Scientist: The target is UPF0235 protein A2621_01495, from Alphaproteobacteria: MSCSKKIFIYLTPKAAQEKIGGMLEKEGKLYIRVSVKAPPKEGEANAALISFLSKTWGMPKSHIQLLSGAQSRYKTLLVQDLKGKITLPSQQTSLEI

The starting minibinder is: GLSPYERVLDAEVRRRVRELLKHIRGMTAVEAYREVERIFREVGFTNVFLFNQYAFYVVLQVQ

This is the structural model for those sequences.
Amino acid sequence: MSCSKKIFIYLTPKAAQEKIGGMLEKEGKLYIRVSVKAPPKEGEANAALISFLSKTWGMPKSHIQLLSGAQSRYKTLLVQDLKGKITLPSQQTSLEI
Amino acid sequence: GLSPYERVLDAEVRRRVRELLKHIRGMTAVEAYREVERIFREVGFTNVFLFNQYAFYVVLQVQ
């Protein structure tokens, strides 16, 4: 069953590393903080965000649509089938070094 | 990988997160996030990477 979810992102461009980390609250919404290496110009950071999340969540880029915030750090994405890609951490994988 | 001590803390966090999920209906994303913070604080588990993973999962259940 296909499900789409709105995901709120606070994007930091020109970061040293690409990562998902932490959350922040603004106006009753909870934004996921994401960092990308790309600069904040001409859609480069937006493209890097979508590429990074596609790889991180194991889904095609077409499942990740920028709904709003193309020129803002505060973005809204529409993401297909995200719930099936995110699971609770497994204790067994935590035995790996 | 988690130390044996951290595995015990993770097991307790996981148990409490599963209990939280039984009662997640009607929570806002902010409220659910605050509950995960409280669980980690009460258990004394300070692993930031696991905190972010649990928090992200829980928040997705209400958004």
């Amino acid at each position: 069953m296909s499900c789409s979810k709105k995901i709120f992102i606070y994007l930091t461009p020109k970061a040293a590393q690409e990562k998902i980390g932490g959350m922040l609250e603004k106006e009753g919404k909870l934004y996921i903080r994401v960092s990308v290496k790309a600069p904040p110009k001409e859609g480069e950071a937006n493209a890097a965000l979508i590429s990074f999340l596609s790889k991180t969540w194991g889904m095609p880029k077409s499942h990740i649509q920028l709904l709003s915030g193309a020129q803002s750090r505060y973005k809204t994405l529409l993401v297909q089938d995200l719930k099936g890609k995110i699971t609770l951490p497994s204790q067994q994988t935590s035995l790996e070094i | 990988g988690l130390s044996p001590y951290e595995r015990v803390l993770d097991a307790e966090v996981r148990r409490r997160v599963r209990e939280l999920l039984k009662h997640i209906r009607g929570m806002t994303a902010v409220e659910a996030y605050r509950e995960v913070e409280r669980i980690f604080r009460e258990v004394g588990f300070t692993n930031v990477f696991l905190f972010n993973q649990y928090a992200f999962y829980v928040v997705l259940q209400v958004q």

Colleague: All structures and binding effects here come from computation rather than measurement.

Scientist: What does R14K/A55S do to the binder in the first round?

Colleague: It is expected to reduce affinity sharply. In helix 1, R14 hydrogen-bonds to the backbone of target P89, while A55 in helix 3 grazes target M23. The variant cannot be placed reliably, and this round does not separate the edits. Both are dropped.

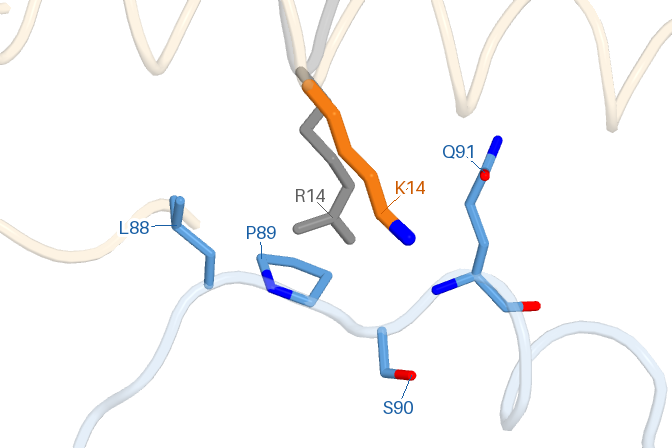
R14K overlaid on the parent's pose near target P89 and Q91, with the old side chain gray, the new orange and target residues blue. These views use one predicted model apiece and draw its polar contacts as dashes; the text follows the consensus of the predictions, so the two can differ.

Scientist: What about N52S, in helix 3?

Colleague: The modelled interface deteriorates, so N52 stays. It only brushes target G21 and G22, and the serine variant has no dependable pose to explain the loss.

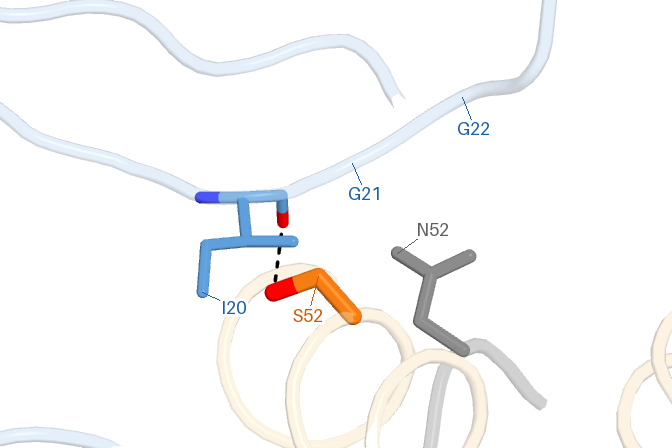
N52S beside target I20, G21 and G22.

Scientist: And Y54R, on the same helix?

Colleague: Predicted affinity falls steeply, and Y54 is retained. Its ring lies against target L88 and P89, a nonpolar patch that probably suits charged arginine poorly, though the variant's placement is uncertain.

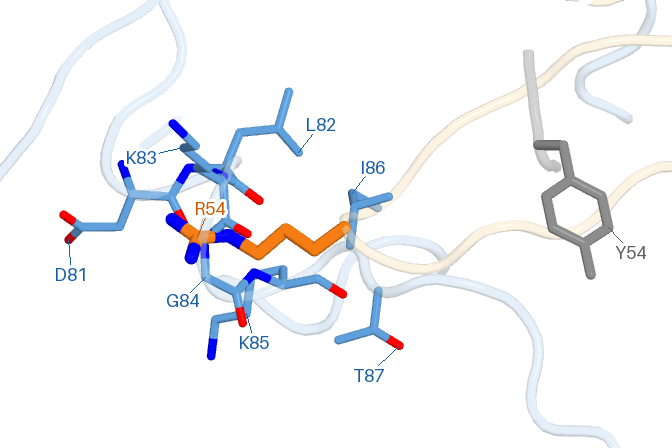
Y54R overlaid on the parent's pose, with target residues D81 to T87.

Scientist: How does A55S fare alone?

Colleague: It is expected to reduce affinity greatly, so it could account for the first round's loss. Alanine hardly meets target M23, and no convincing complex emerges with serine. A55 stays, perhaps being better at supporting the helix.

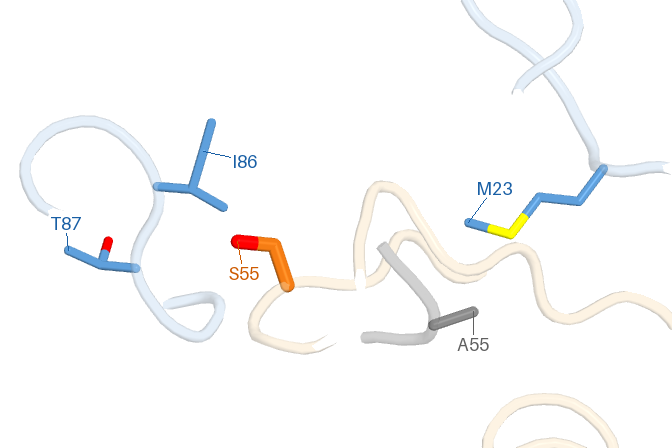
A55S overlaid on the parent's pose near target M23, I86 and T87.

Scientist: What happens with R14Y/L60V?

Colleague: The modelled interface deteriorates badly, and the parent sequence stands. The edits replace the hydrogen-bond donor to target P89 and shorten a helix 3 leucine resting on target L82 and I86. Either could matter, and the new contacts are unresolved.

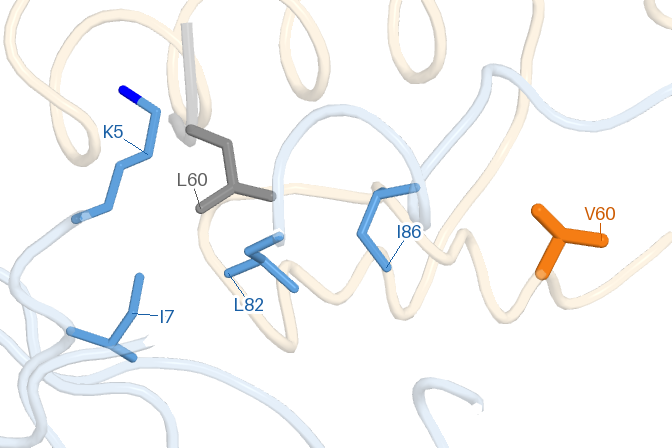
L60V overlaid on the parent's pose near target I7, L82 and I86.

Scientist: And A29V/V59E?

Colleague: A large loss of affinity is predicted, so neither is kept. A29 in helix 2 meets target L30, and V59 in helix 3 covers target M23 and L30. Burying a charge there may be costly, but there is no trustworthy pose, and the bulkier residue 29 could contribute.

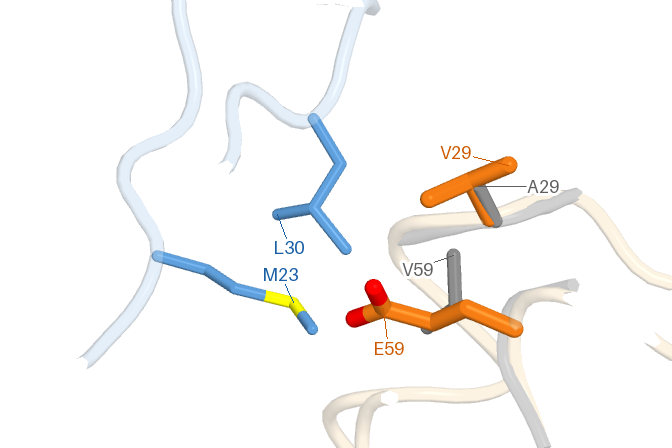
A29V/V59E overlaid on the parent's pose beside target M23 and L30.

Scientist: What does F56L do, in helix 3?

Colleague: It is expected to enhance affinity greatly, and it enters the parent sequence. Phenylalanine contacts target M23, I32, W57 and I86; leucine keeps M23 and I32 and trades the others for I20. Binder N52 gains packing against target G21, while binder R7 loses its backbone hydrogen bond with target Q91 and binder L50 leaves target P89. The smaller hydrophobic side chain may let the helix seat better.

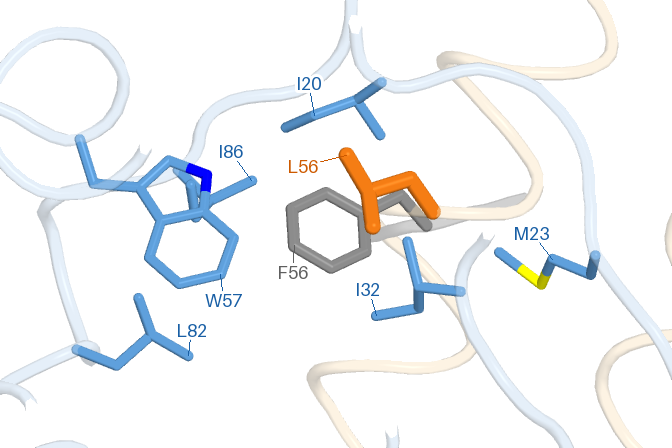
F56L among target I20, M23, I32, W57 and I86.

Scientist: How about R18Q, in helix 1?

Colleague: Predicted affinity is essentially unchanged, and the edit is not adopted. Both side chains merely skim target L88, which suggests a peripheral position, although binder L56 loses contact with target I20.

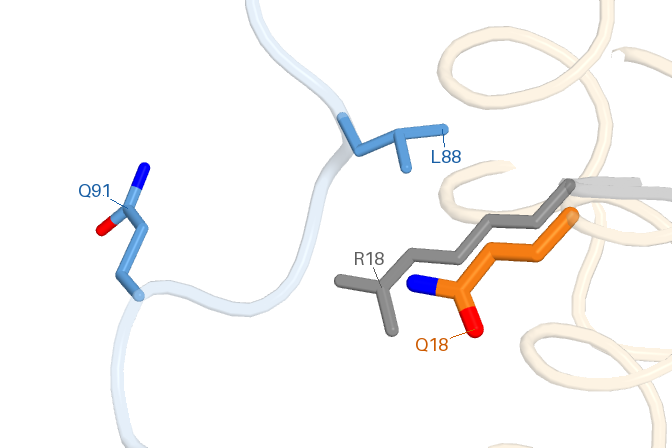
R18Q near target L88 and Q91.

Scientist: And Y5E/E37K?

Colleague: The modelled interface improves, and both edits carry forward. These positions, in helices 1 and 2, have no persistent target contact before or after, so contacts do not explain the gain.

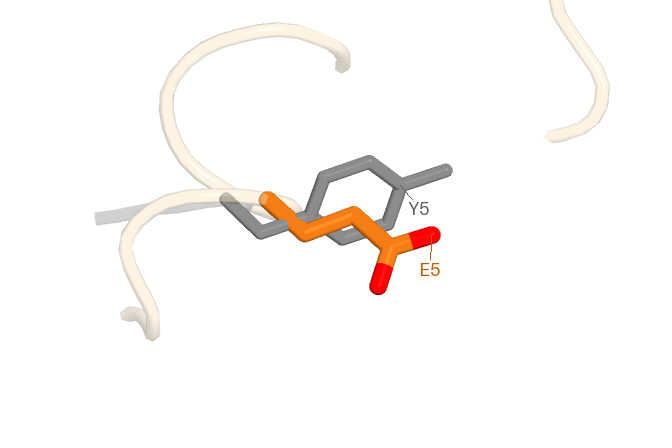
Y5E, with no target residue close enough to draw.

Scientist: What comes of V17I/Y57F/L60M?

Colleague: The modelled interface is about as good as before, so the parent sequence stands. Residue 17 in helix 1 loses a faint contact with target L88. In helix 3, phenylalanine covers target I86, T87 and L88 as Y57 does, suggesting the hydroxyl is dispensable. Methionine keeps target I86 and reaches I7, but gives up L82 and a backbone hydrogen bond with K5. Binder L56 also picks up target I86.

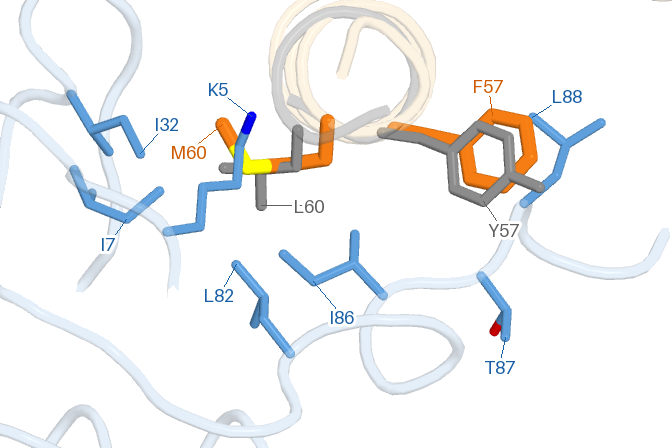
Y57F/L60M with target I7, L82, I86, T87 and L88.

Scientist: What about the reversal, L56F?

Colleague: That is expected to reduce affinity, so leucine remains. The ring regains target W57 and I86 but loses I20. Elsewhere, binder L60 gains packing with target K5 and binder N52 leaves target G22. Fit seems to matter more than bulk here.

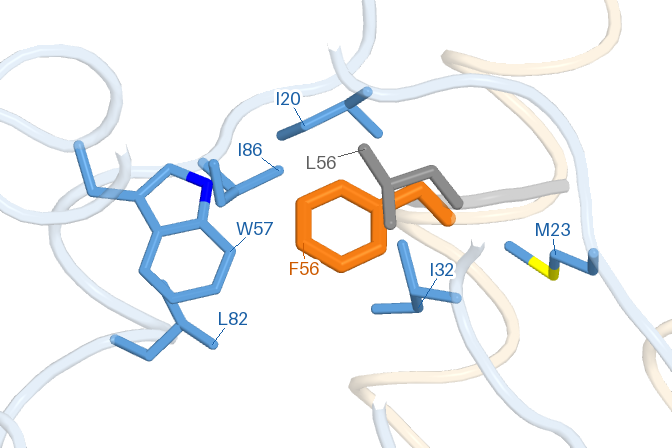
L56F among target I20, M23, I32, W57 and I86.

Scientist: And L9K/I24L/R25E?

Colleague: Together they are expected to enhance affinity, and all join the parent sequence. Position 9 in helix 1 and loop positions 24 and 25 make no lasting target contact in either version. Binder L60 gains target I7, however, and backbone hydrogen bonding with target K5 shifts from binder L60 and Q63 to V62. The effect looks indirect and cannot be assigned to one edit.

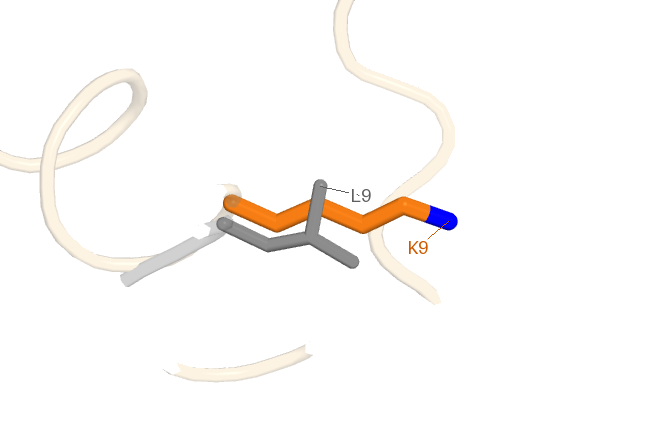
L9K, with no target residue near enough to show.

Scientist: How does R7S/V30L compare?

Colleague: Predicted affinity holds roughly level, and neither edit is kept. Serine loses R7's glancing contact with target E96. In helix 2, leucine stays against target E25 but exchanges K29 for G28, while binder A29 loses target L30.

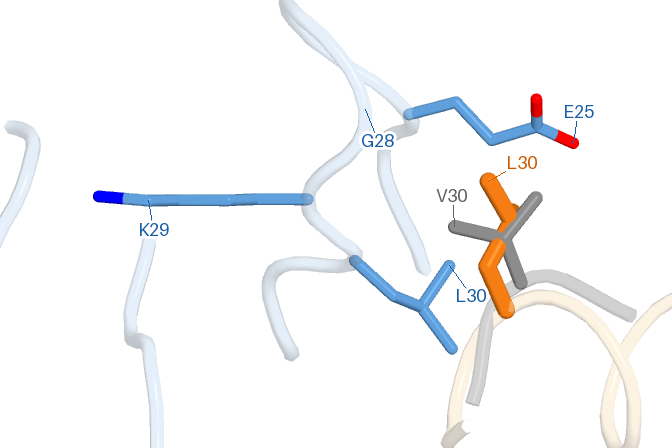
V30L beside target E25, G28, K29 and L30.

Scientist: What about R14F/A29V/Y54R?

Colleague: The modelled interface deteriorates severely, and the set is discarded. In the parent, these positions meet target Q91, L30 and the L88–P89 patch, respectively; the variant has no reliable placement. Y54R, damaging alone earlier, may be explanation enough.

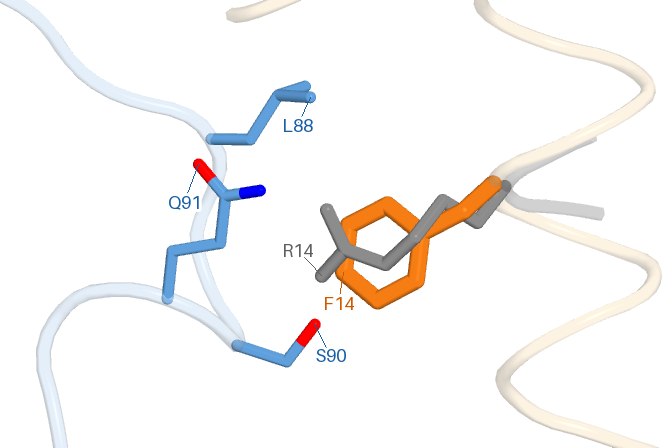
R14F overlaid on the parent's pose near target L88, S90 and Q91.

Scientist: And Y33F/L56Q?

Colleague: Expected affinity drops sharply, leaving the parent sequence in place. Either ring at position 33 in helix 2 lies against target M23 and L30. Glutamine keeps target I20 and hydrogen-bonds to W57, but loses M23 and I32. Polarity in this hydrophobic pocket is the likelier cause, though it is not isolated.

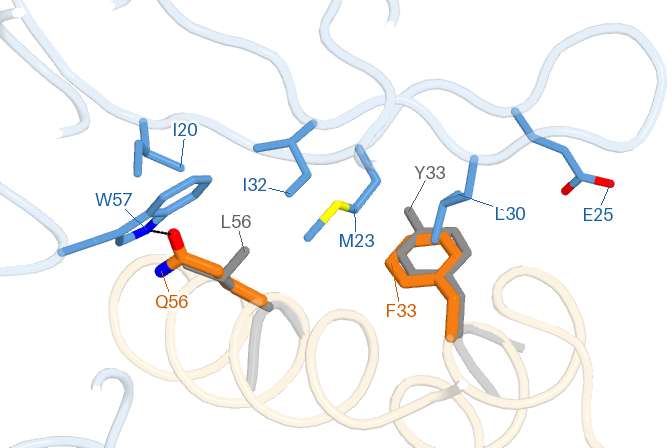
Y33F/L56Q with target I20, M23, L30, I32 and W57.

Scientist: What does A29I/V30H/N52L give?

Colleague: It is expected to reduce affinity substantially and is not carried forward. A29 sits against target L30, V30 against target E25 and K29, and N52 against target G22. Crowding is possible, but without a credible pose the cause stays open.

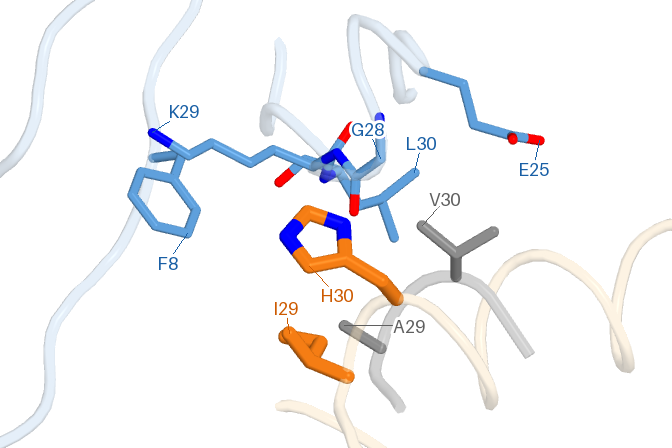
A29I/V30H overlaid on the parent's pose near target E25, K29 and L30.

Scientist: And V30S/Y57R/L60I?

Colleague: The modelled interface deteriorates markedly, so these are dropped. Serine hydrogen-bonds to target E25 but loses K29. Arginine retains the packing along target I86 to L88 and bonds to the I86 backbone, while isoleucine loses target I7. Binder L21 and L56 gain target L88 and I86, respectively, but binder R14 leaves target Q91 and V62 loses its bond with target K5. The added contacts apparently do not compensate.

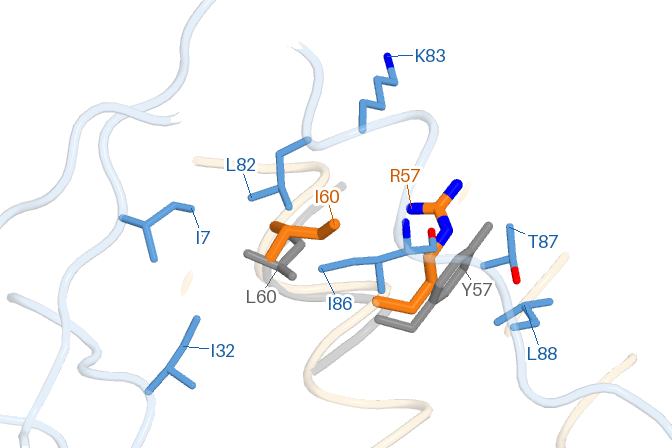
Y57R/L60I with target I7, L82, I86, T87 and L88.

Scientist: Which design is best overall?

Colleague: The one carrying Y5E/L9K/I24L/R25E/E37K/F56L, with predicted affinity far above the start: GLSPEERVKDAEVRRRVRELLKHLEGMTAVEAYREVKRIFREVGFTNVFLFNQYALYVVLQVQ

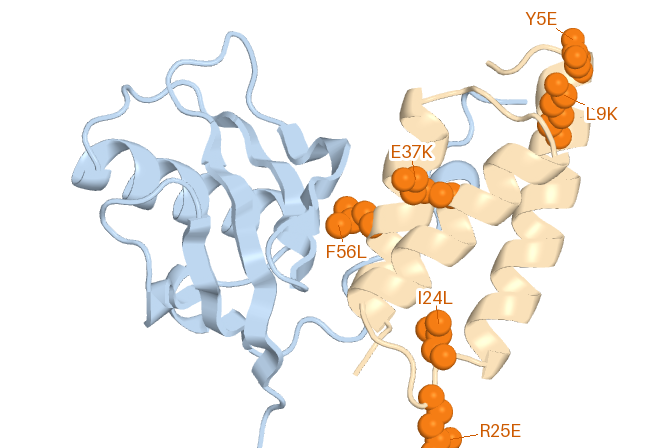
The final complex, with the target pale blue, the binder pale orange and side chains that differ from the start as orange spheres.

Scientist: What does this target want from a binder?

Colleague: The predictions favor a hydrophobic face on helix 3. The clearest preference is leucine over phenylalanine at 56, against target I20, M23 and I32. Around it, the favored design has tyrosine at 54 on target L88 and P89, an aromatic ring at 57 along target I86 to L88, valine at 59 on target M23 and L30, and leucine at 60 on target I7, L82 and I86.

Helix 2 adds small A29 and aromatic Y33 against target L30, valine or leucine at 30, and a salt bridge from R34 to target E25. Binder R14 meets target Q91, and V62 makes a backbone hydrogen bond with target K5.

The predictions disfavor serine at binder positions 52 and 55 and arginine at 54. Less certainly, since those edits come in combinations, they also argue against polar or charged replacements at 56, 57 and 59, even ones that add a hydrogen bond.